Q: What is the target?

A: It is HisH from Brucella suis biovar 1, a subunit of imidazole glycerol phosphate synthase, an enzyme of histidine biosynthesis.

Q: Here is its sequence: MRVAIIDYGSGNLRSATKAFERAAHESGISAEIDLTCDAQRVASADRIVLPGVGAYADCRRGLDAVPGMVEALNDTVLKKARPFLGICVGMQLMSERGLEKTVTNGLGWIAGDVREMVPSDASLKIPQIGWNRIHVKHSHPIFDGIPAGDDGLHAYFVHSYMLDAKNASDVLAVTDYGGDVTAAVGRDNMVGTQFHPEKSQLLGLSLIANFLKWKP

And the starting design, a 91-residue minibinder: MEEEEEERFEEQAEYFEDLFEKGELEDPETFFKAMNEFAEAQVEDFRDGSYSEDSKKKLAKIAKKLKLSDEQFEEFEEFFDEFFMEDYINV

Predicted complex (target, then binder):
Amino acid sequence: MRVAIIDYGSGNLRSATKAFERAAHESGISAEIDLTCDAQRVASADRIVLPGVGAYADCRRGLDAVPGMVEALNDTVLKKARPFLGICVGMQLMSERGLEKTVTNGLGWIAGDVREMVPSDASLKIPQIGWNRIHVKHSHPIFDGIPAGDDGLHAYFVHSYMLDAKNASDVLAVTDYGGDVTAAVGRDNMVGTQFHPEKSQLLGLSLIANFLKWKP
Amino acid sequence: MEEEEEERFEEQAEYFEDLFEKGELEDPETFFKAMNEFAEAQVEDFRDGSYSEDSKKKLAKIAKKLKLSDEQFEEFEEFFDEFFMEDYINV
């Protein structure tokens, strides 16, 4: 199987590539991890990973600057229904819009907007930086065998904005940061995480392995 | 960059990732509390363009829990500098 990690100038590309290679190897999965900026390689891939860090608008602009890439994503993910994972801002780009400073259109795959977190506990700092637990709201294969909840494993978060999904069924998991904050979204053949699986130790490697096995 | 230096760096990263995973499994509450305190101090250092004594002390507590030598501690510092730099290089 070939997994395309999209290089559009954003995301923890080296760490993501190594985490996918390690997860595939440790799970006995034959996978080529292809870090690429070529839209044709993305269009022909078996699975797609969209990373991203920094501002929503900067990531959207970076993605638009890659010739044919947004078209390849829409064709491969929506039409061919290939499994897709968005990481951090890569997940946020799945939304309809980002409201960070200005209004920026997303990919429009998940109904909702990305907006600044407003924790109910005023002592909590923005951005959230560090390791936090996740609470699964809807059972999904990407969580298979992963201890979650108050006694579960930790995921690594670094963000000021969150995906405010319109459809509760699209919110797969939340984290507690002065109230519920979207930790994972998904529908059909696509999932996204606000946390970084490539930096989330056992939780992250297990989630990547589950994504590689996932047959939506 | 030399192929041997890149290979050595990758081996160090795998070693520290394995140690970090082990700390999570043995006493996750204490470990992640210390990691989160360190992460917050690193944010302040990044904004100041420095590596403060406060950050160094916080990381030293984690290194002690992992029983690192002084040489391993210096390597651990390099690992986490890159770990957090990925997140802030574009801010």

What is the site like?

A: Target strands present W131, Y156 and I129, with basic residues such as R14, K18, R22 and K199 nearby. The binder sets F20, F32, M35, F83 and F84 against that tryptophan and meets the positive charges with acidic side chains. All structures and outcomes here are model predictions, not experimental measurements. Each candidate is compared with its parent, the best design so far.

Q: Does F84H undermine what the parent already does well?

A: Yes, it is predicted to undermine it badly. Binder F84, in helix 4, lies against target W131 and Y156. Histidine stays beside Y156 and hydrogen-bonds to it, but loses W131. The new bond apparently cannot replace the larger, greasier ring.

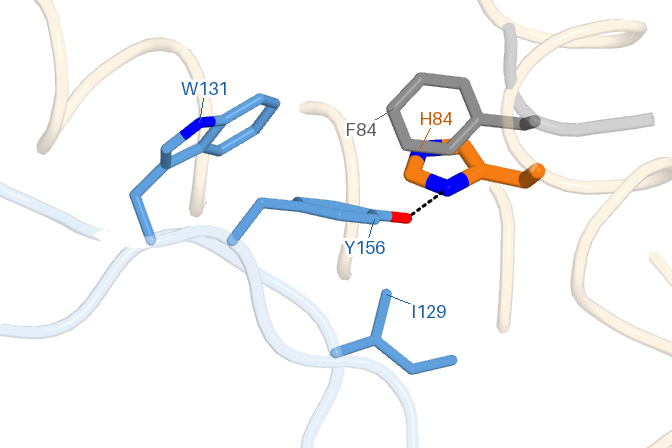
F84H beside target I129, W131 and Y156, with the old side chain gray, the new one orange and target residues blue. Each close-up shows one of several predicted models, with close polar atoms joined by dashes; the text goes by what most predictions agree on, which may be fewer bonds.

Q: Is F83Y/D87Y a stronger binder than the parent?

A: No, it is predicted to be far weaker. In the parent's helix 4, F83 touches target W131, Y156 and K199, while D87 hydrogen-bonds to Y156 and forms a salt bridge with K199. Tyrosine at 87 removes that charge and adds bulk, but the candidate has no reliable pose, and neither edit can be blamed alone.

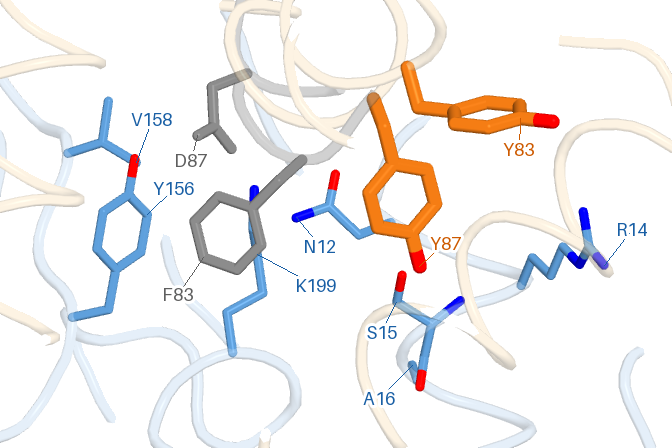
F83Y/D87Y laid onto the parent's pose, near target N12, Y156, V158 and K199.

Q: Before I put F83Q on the order sheet, does it hurt binding?

A: Yes, predicted binding suffers greatly. Glutamine still touches target W131 and K199 and adds a hydrogen bond to the K199 backbone, but no longer reaches Y156. As at binder position 84, a ring contacting both target aromatics seems worth more than an extra polar bond.

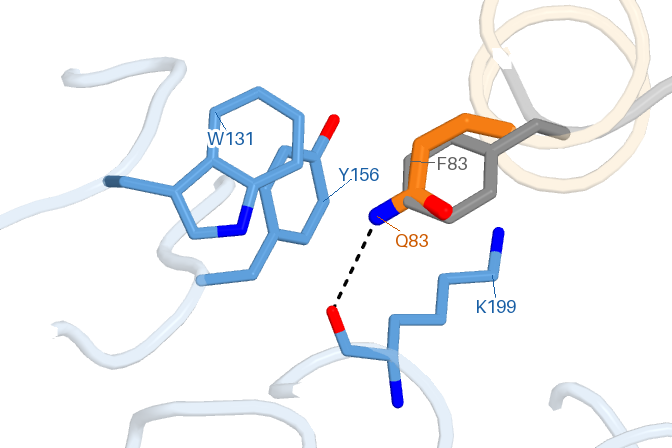
F83Q with target W131, Y156 and K199.

Q: Does F20Y undermine the parent's hold on the target?

A: Yes, severely, in the prediction. Binder F20, in helix 1, rests against target W131 and Q201, whereas tyrosine keeps no consistent contact with the target. Only a hydroxyl is added, so the spot may lack room for it or a partner to bond with.

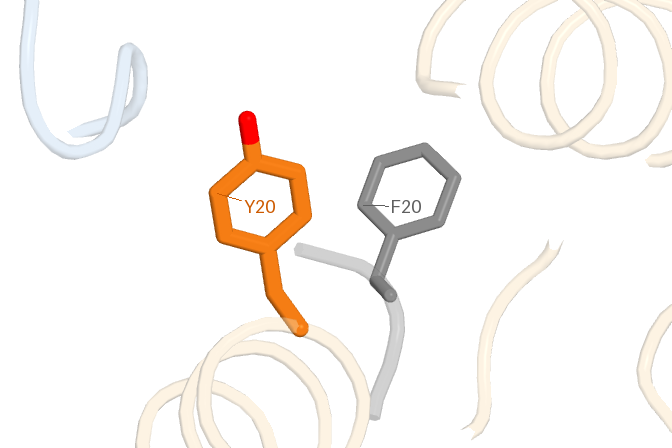
F20Y, with the parent laid onto the new pose and no target residue close enough to draw.

Q: Would E24T/N36L bind more strongly than the parent?

A: No, it is expected to bind far more weakly. Binder E24, in helix 1, only grazes the target around L153 and H154. N36, in helix 2, sits against target G130 and hydrogen-bonds to the W131 backbone, a bond leucine's side chain cannot make. That loss is a plausible cause, but the edits come together and the pose is uncertain.

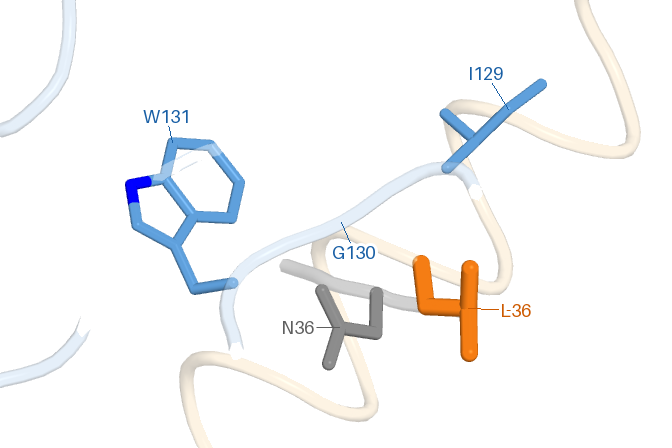
N36L near target I129, G130 and W131.

Q: If I order F9Y/F84K, does binding suffer?

A: Yes, the predicted loss is large. Binder F9, in helix 1, has no regular target contact. Lysine at 84 replaces the ring against target W131 and Y156 with a positive charge, in an already basic site. No dependable pose emerges, and although F84H makes position 84 the likelier culprit, this pair cannot establish it.

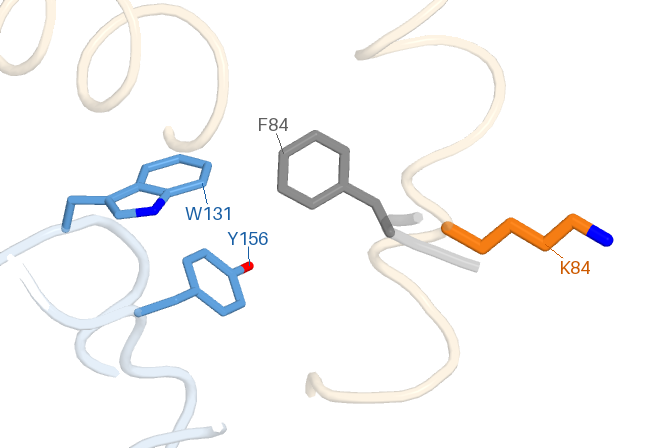
F84K near target W131 and Y156.

Q: Does F32Y/F83M undermine what the parent does well?

A: Yes, it is computed to do so heavily. Tyrosine at 32, in helix 2, keeps the phenylalanine's contacts with target W131 and H154, and methionine at 83 keeps those with W131, Y156 and K199. However, the pose shifts and binder F84 loses target Y156. Retaining the same neighbours may not preserve the fit, though the two edits cannot be separated.

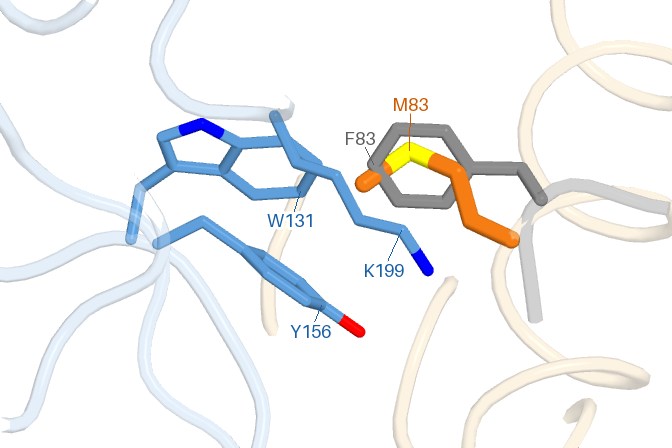
F83M with target W131, Y156 and K199.

Q: Is F20M/F84Q stronger than the parent?

A: No, it is modelled as far weaker. Two binder rings that touch target W131 give way to flexible chains, one of them polar, and no trustworthy pose remains. Either loss could matter, given the single edits at these positions.

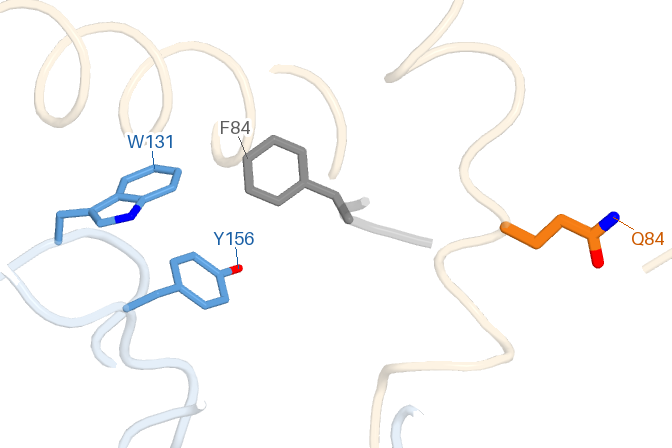
F84Q laid onto the parent's pose, near target W131 and Y156.

Q: Before E40Y goes on the order sheet, does it hurt binding?

A: No, it is actually predicted to help. Binder E40, in helix 2, only brushes target K125. Tyrosine lies against K125 and I129, with hydrogen bonds to target Y177 and the backbone of K125, P127 and I129. The pose shifts, and binder E6 gains a salt bridge to target K18 while binder E21 loses one to R22. A long side chain with a polar tip seems to fill an underused spot. This candidate becomes the parent.

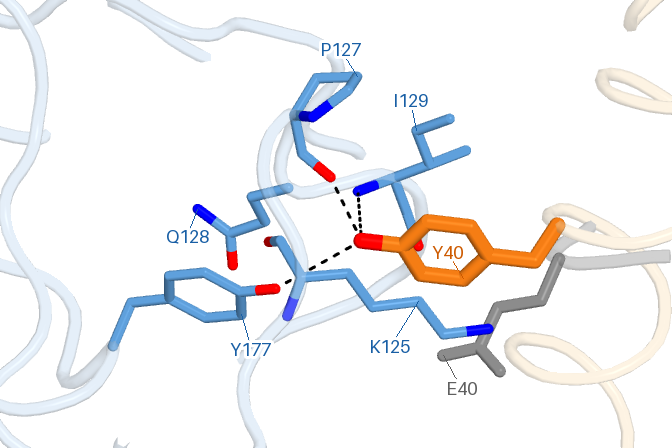
E40Y with target K125, P127, I129 and Y177.

Q: Does Y40R undermine the new parent?

A: No, it is predicted to keep pace. Arginine also lies along target K125 and I129 and hydrogen-bonds to the P127 backbone, though tyrosine's other hydrogen bonds go. Reach, surface contact and a hydrogen-bond donor may therefore matter more than the ring itself. The parent keeps Y40.

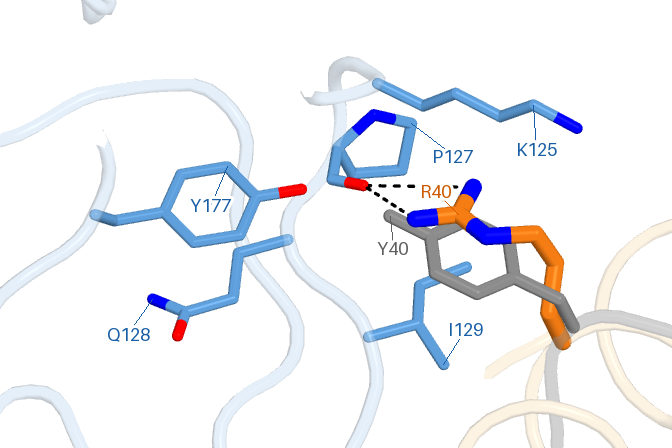
Y40R with target K125, P127, I129 and Y177.

Q: Does E2S/V91A make a stronger binder than the parent?

A: Yes, stronger by prediction. Binder position 2, in the opening loop, has no lasting target contact either way. At the other end, V91 touches target P127, whereas alanine touches V53. Binder N90 trades V53 for a backbone-to-backbone hydrogen bond with target G11, and binder D87 gains a bond to target N12 while lying less closely against Y156. The smaller residue may let the tail settle, but neither edit is tested alone. Both pass into the new parent.

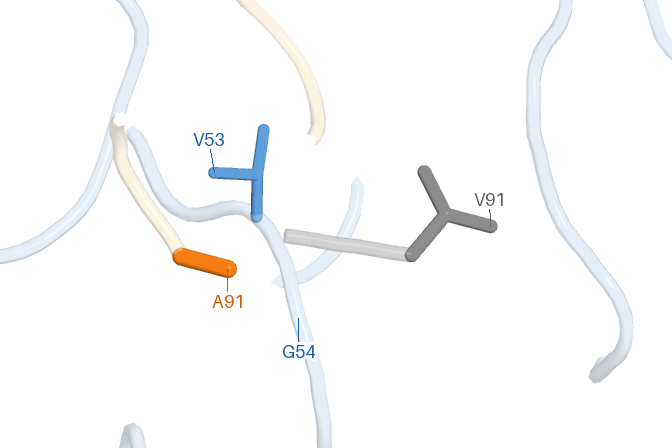
V91A near target V53 and G54, with the parent laid onto the new pose.

Q: Would ordering I89A cost me any binding?

A: Yes, predicted binding suffers. Neither isoleucine nor alanine at this helix 4 position makes sustained contact with the target, yet binder D87 loses its hydrogen bond to target Y156. I89 may support the helix from within the binder, an indirect role the contacts cannot confirm.

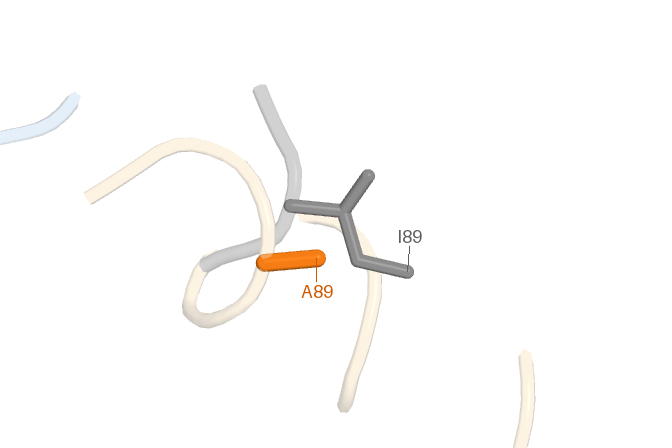
I89A, with no target residue close enough to draw.

Q: Does F32Q undermine the parent's interface?

A: Yes, the predicted damage is large. Glutamine keeps target H154 but trades the ring's contact with W131 for a hydrogen bond to its backbone. Binder F16 comes against W131, while binder F83 loses both W131 and Y156, and N90 loses its bond to target G11. F32 seems to help organize the whole aromatic cluster.

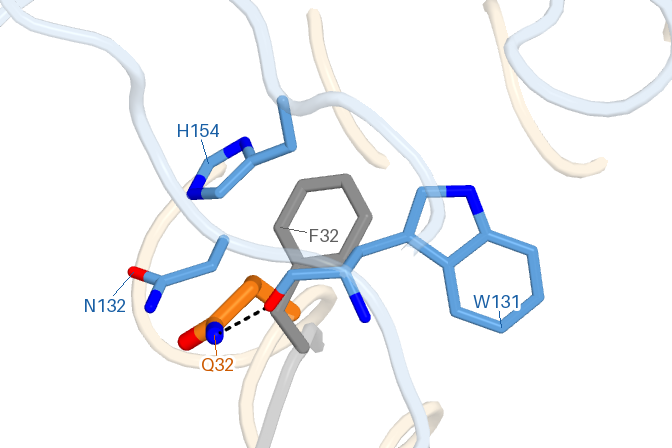
F32Q with target W131, N132 and H154.

Q: Is E6D/F9Y a stronger binder than the parent?

A: No, it is predicted to be equivalent. In helix 1, aspartate keeps the glutamate's contact and salt bridge with target R14. Tyrosine at 9 just skims target R14 and S15, and binder M1 also meets R14. The parent stays, and this tolerance further suggests that F84K drove the loss in F9Y/F84K.

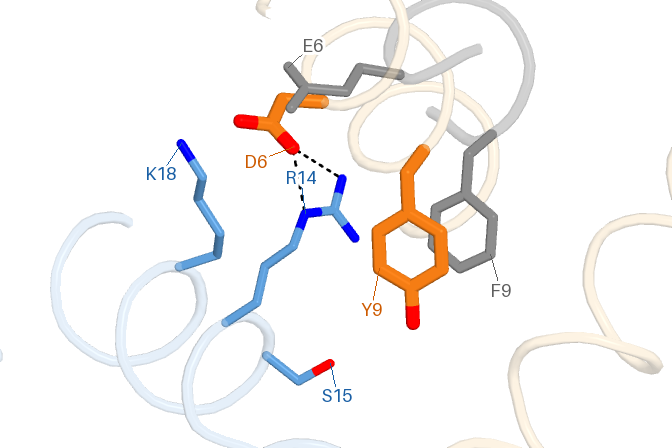
E6D/F9Y with target R14, S15 and K18.

Q: Before I order F32Y/V43M, does it hurt binding?

A: Yes, binding is expected to suffer. In helix 2, tyrosine still meets target W131 and H154, and methionine meets target I129 as valine does. The tail changes, with binder N90 leaving target G11 for V53, and binder A91 losing V53. Added bulk might nudge the binder, but the local contacts do not explain the loss or single out an edit.

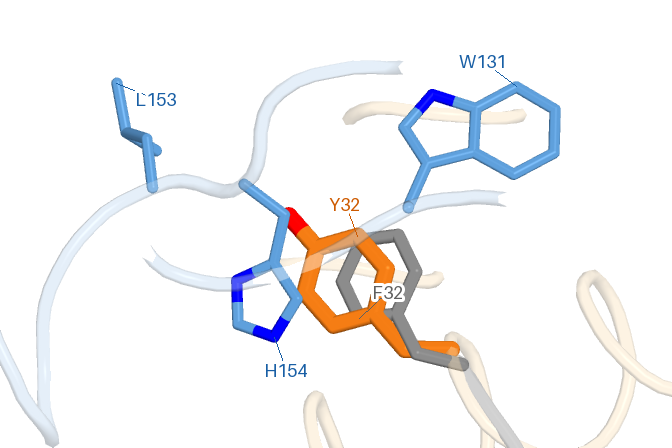
F32Y with target W131, L153 and H154.

Q: Does E6D alone undermine the parent?

A: No, it keeps pace in the prediction. The shorter acid has less contact with target R14 but retains the salt bridge, and binder M1 again touches R14. Charge seems to matter more than length here. The parent keeps E6.

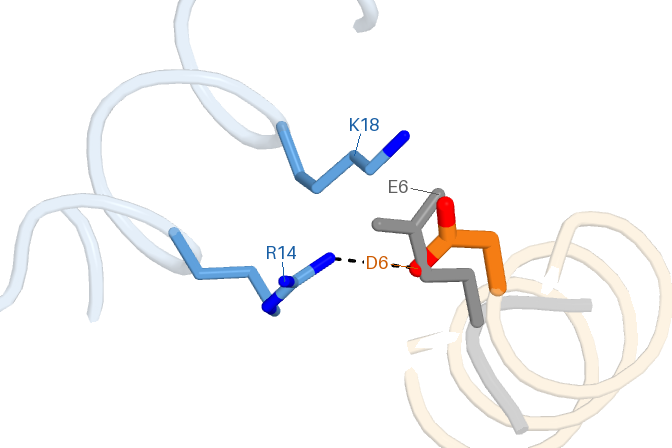
E6D near target R14 and K18, with the parent laid onto the new pose.

Q: Which design comes out best overall?

A: The one carrying E2S/E40Y/V91A, which has a confidently modelled interface and is predicted to bind better than the start.

Its sequence is: MSEEEEERFEEQAEYFEDLFEKGELEDPETFFKAMNEFAYAQVEDFRDGSYSEDSKKKLAKIAKKLKLSDEQFEEFEEFFDEFFMEDYINA

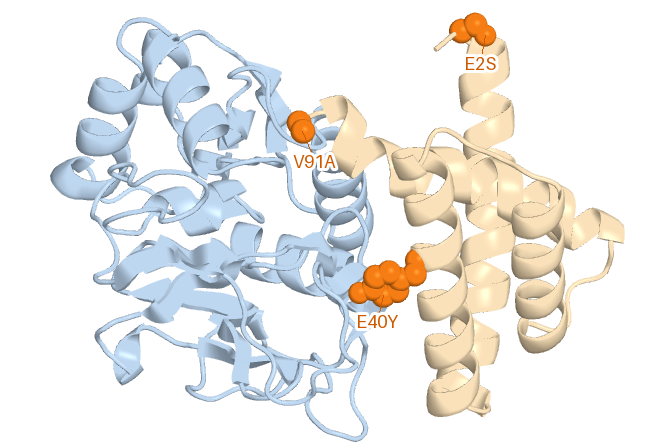
The final complex, with the target pale blue, the binder pale orange and side chains that differ from the start as orange spheres.

Q: What does this target want from a binder?

A: The predictions favor phenylalanines at binder positions 20, 32, 83 and 84 around target W131, with the last two also meeting Y156. Position 40 favors a long hydrogen-bond donor, tyrosine or arginine, along target K125 and I129. A small residue at 91 may help the tail approach target G11 and V53, though that gain is shared with E2S.

The modelled interface also uses binder N36 to bond with the target's W131 backbone, and acids to meet its basic residues: E6 with R14, E10 with K18, E17 with R22, E44 with K125, and E86 and D87 with K199. At position 6, either acid serves.

The predictions argue against swapping the central rings for polar side chains, even when a hydrogen bond is gained, against adding a hydroxyl at 20, and against trimming I89 just because it makes no direct contact.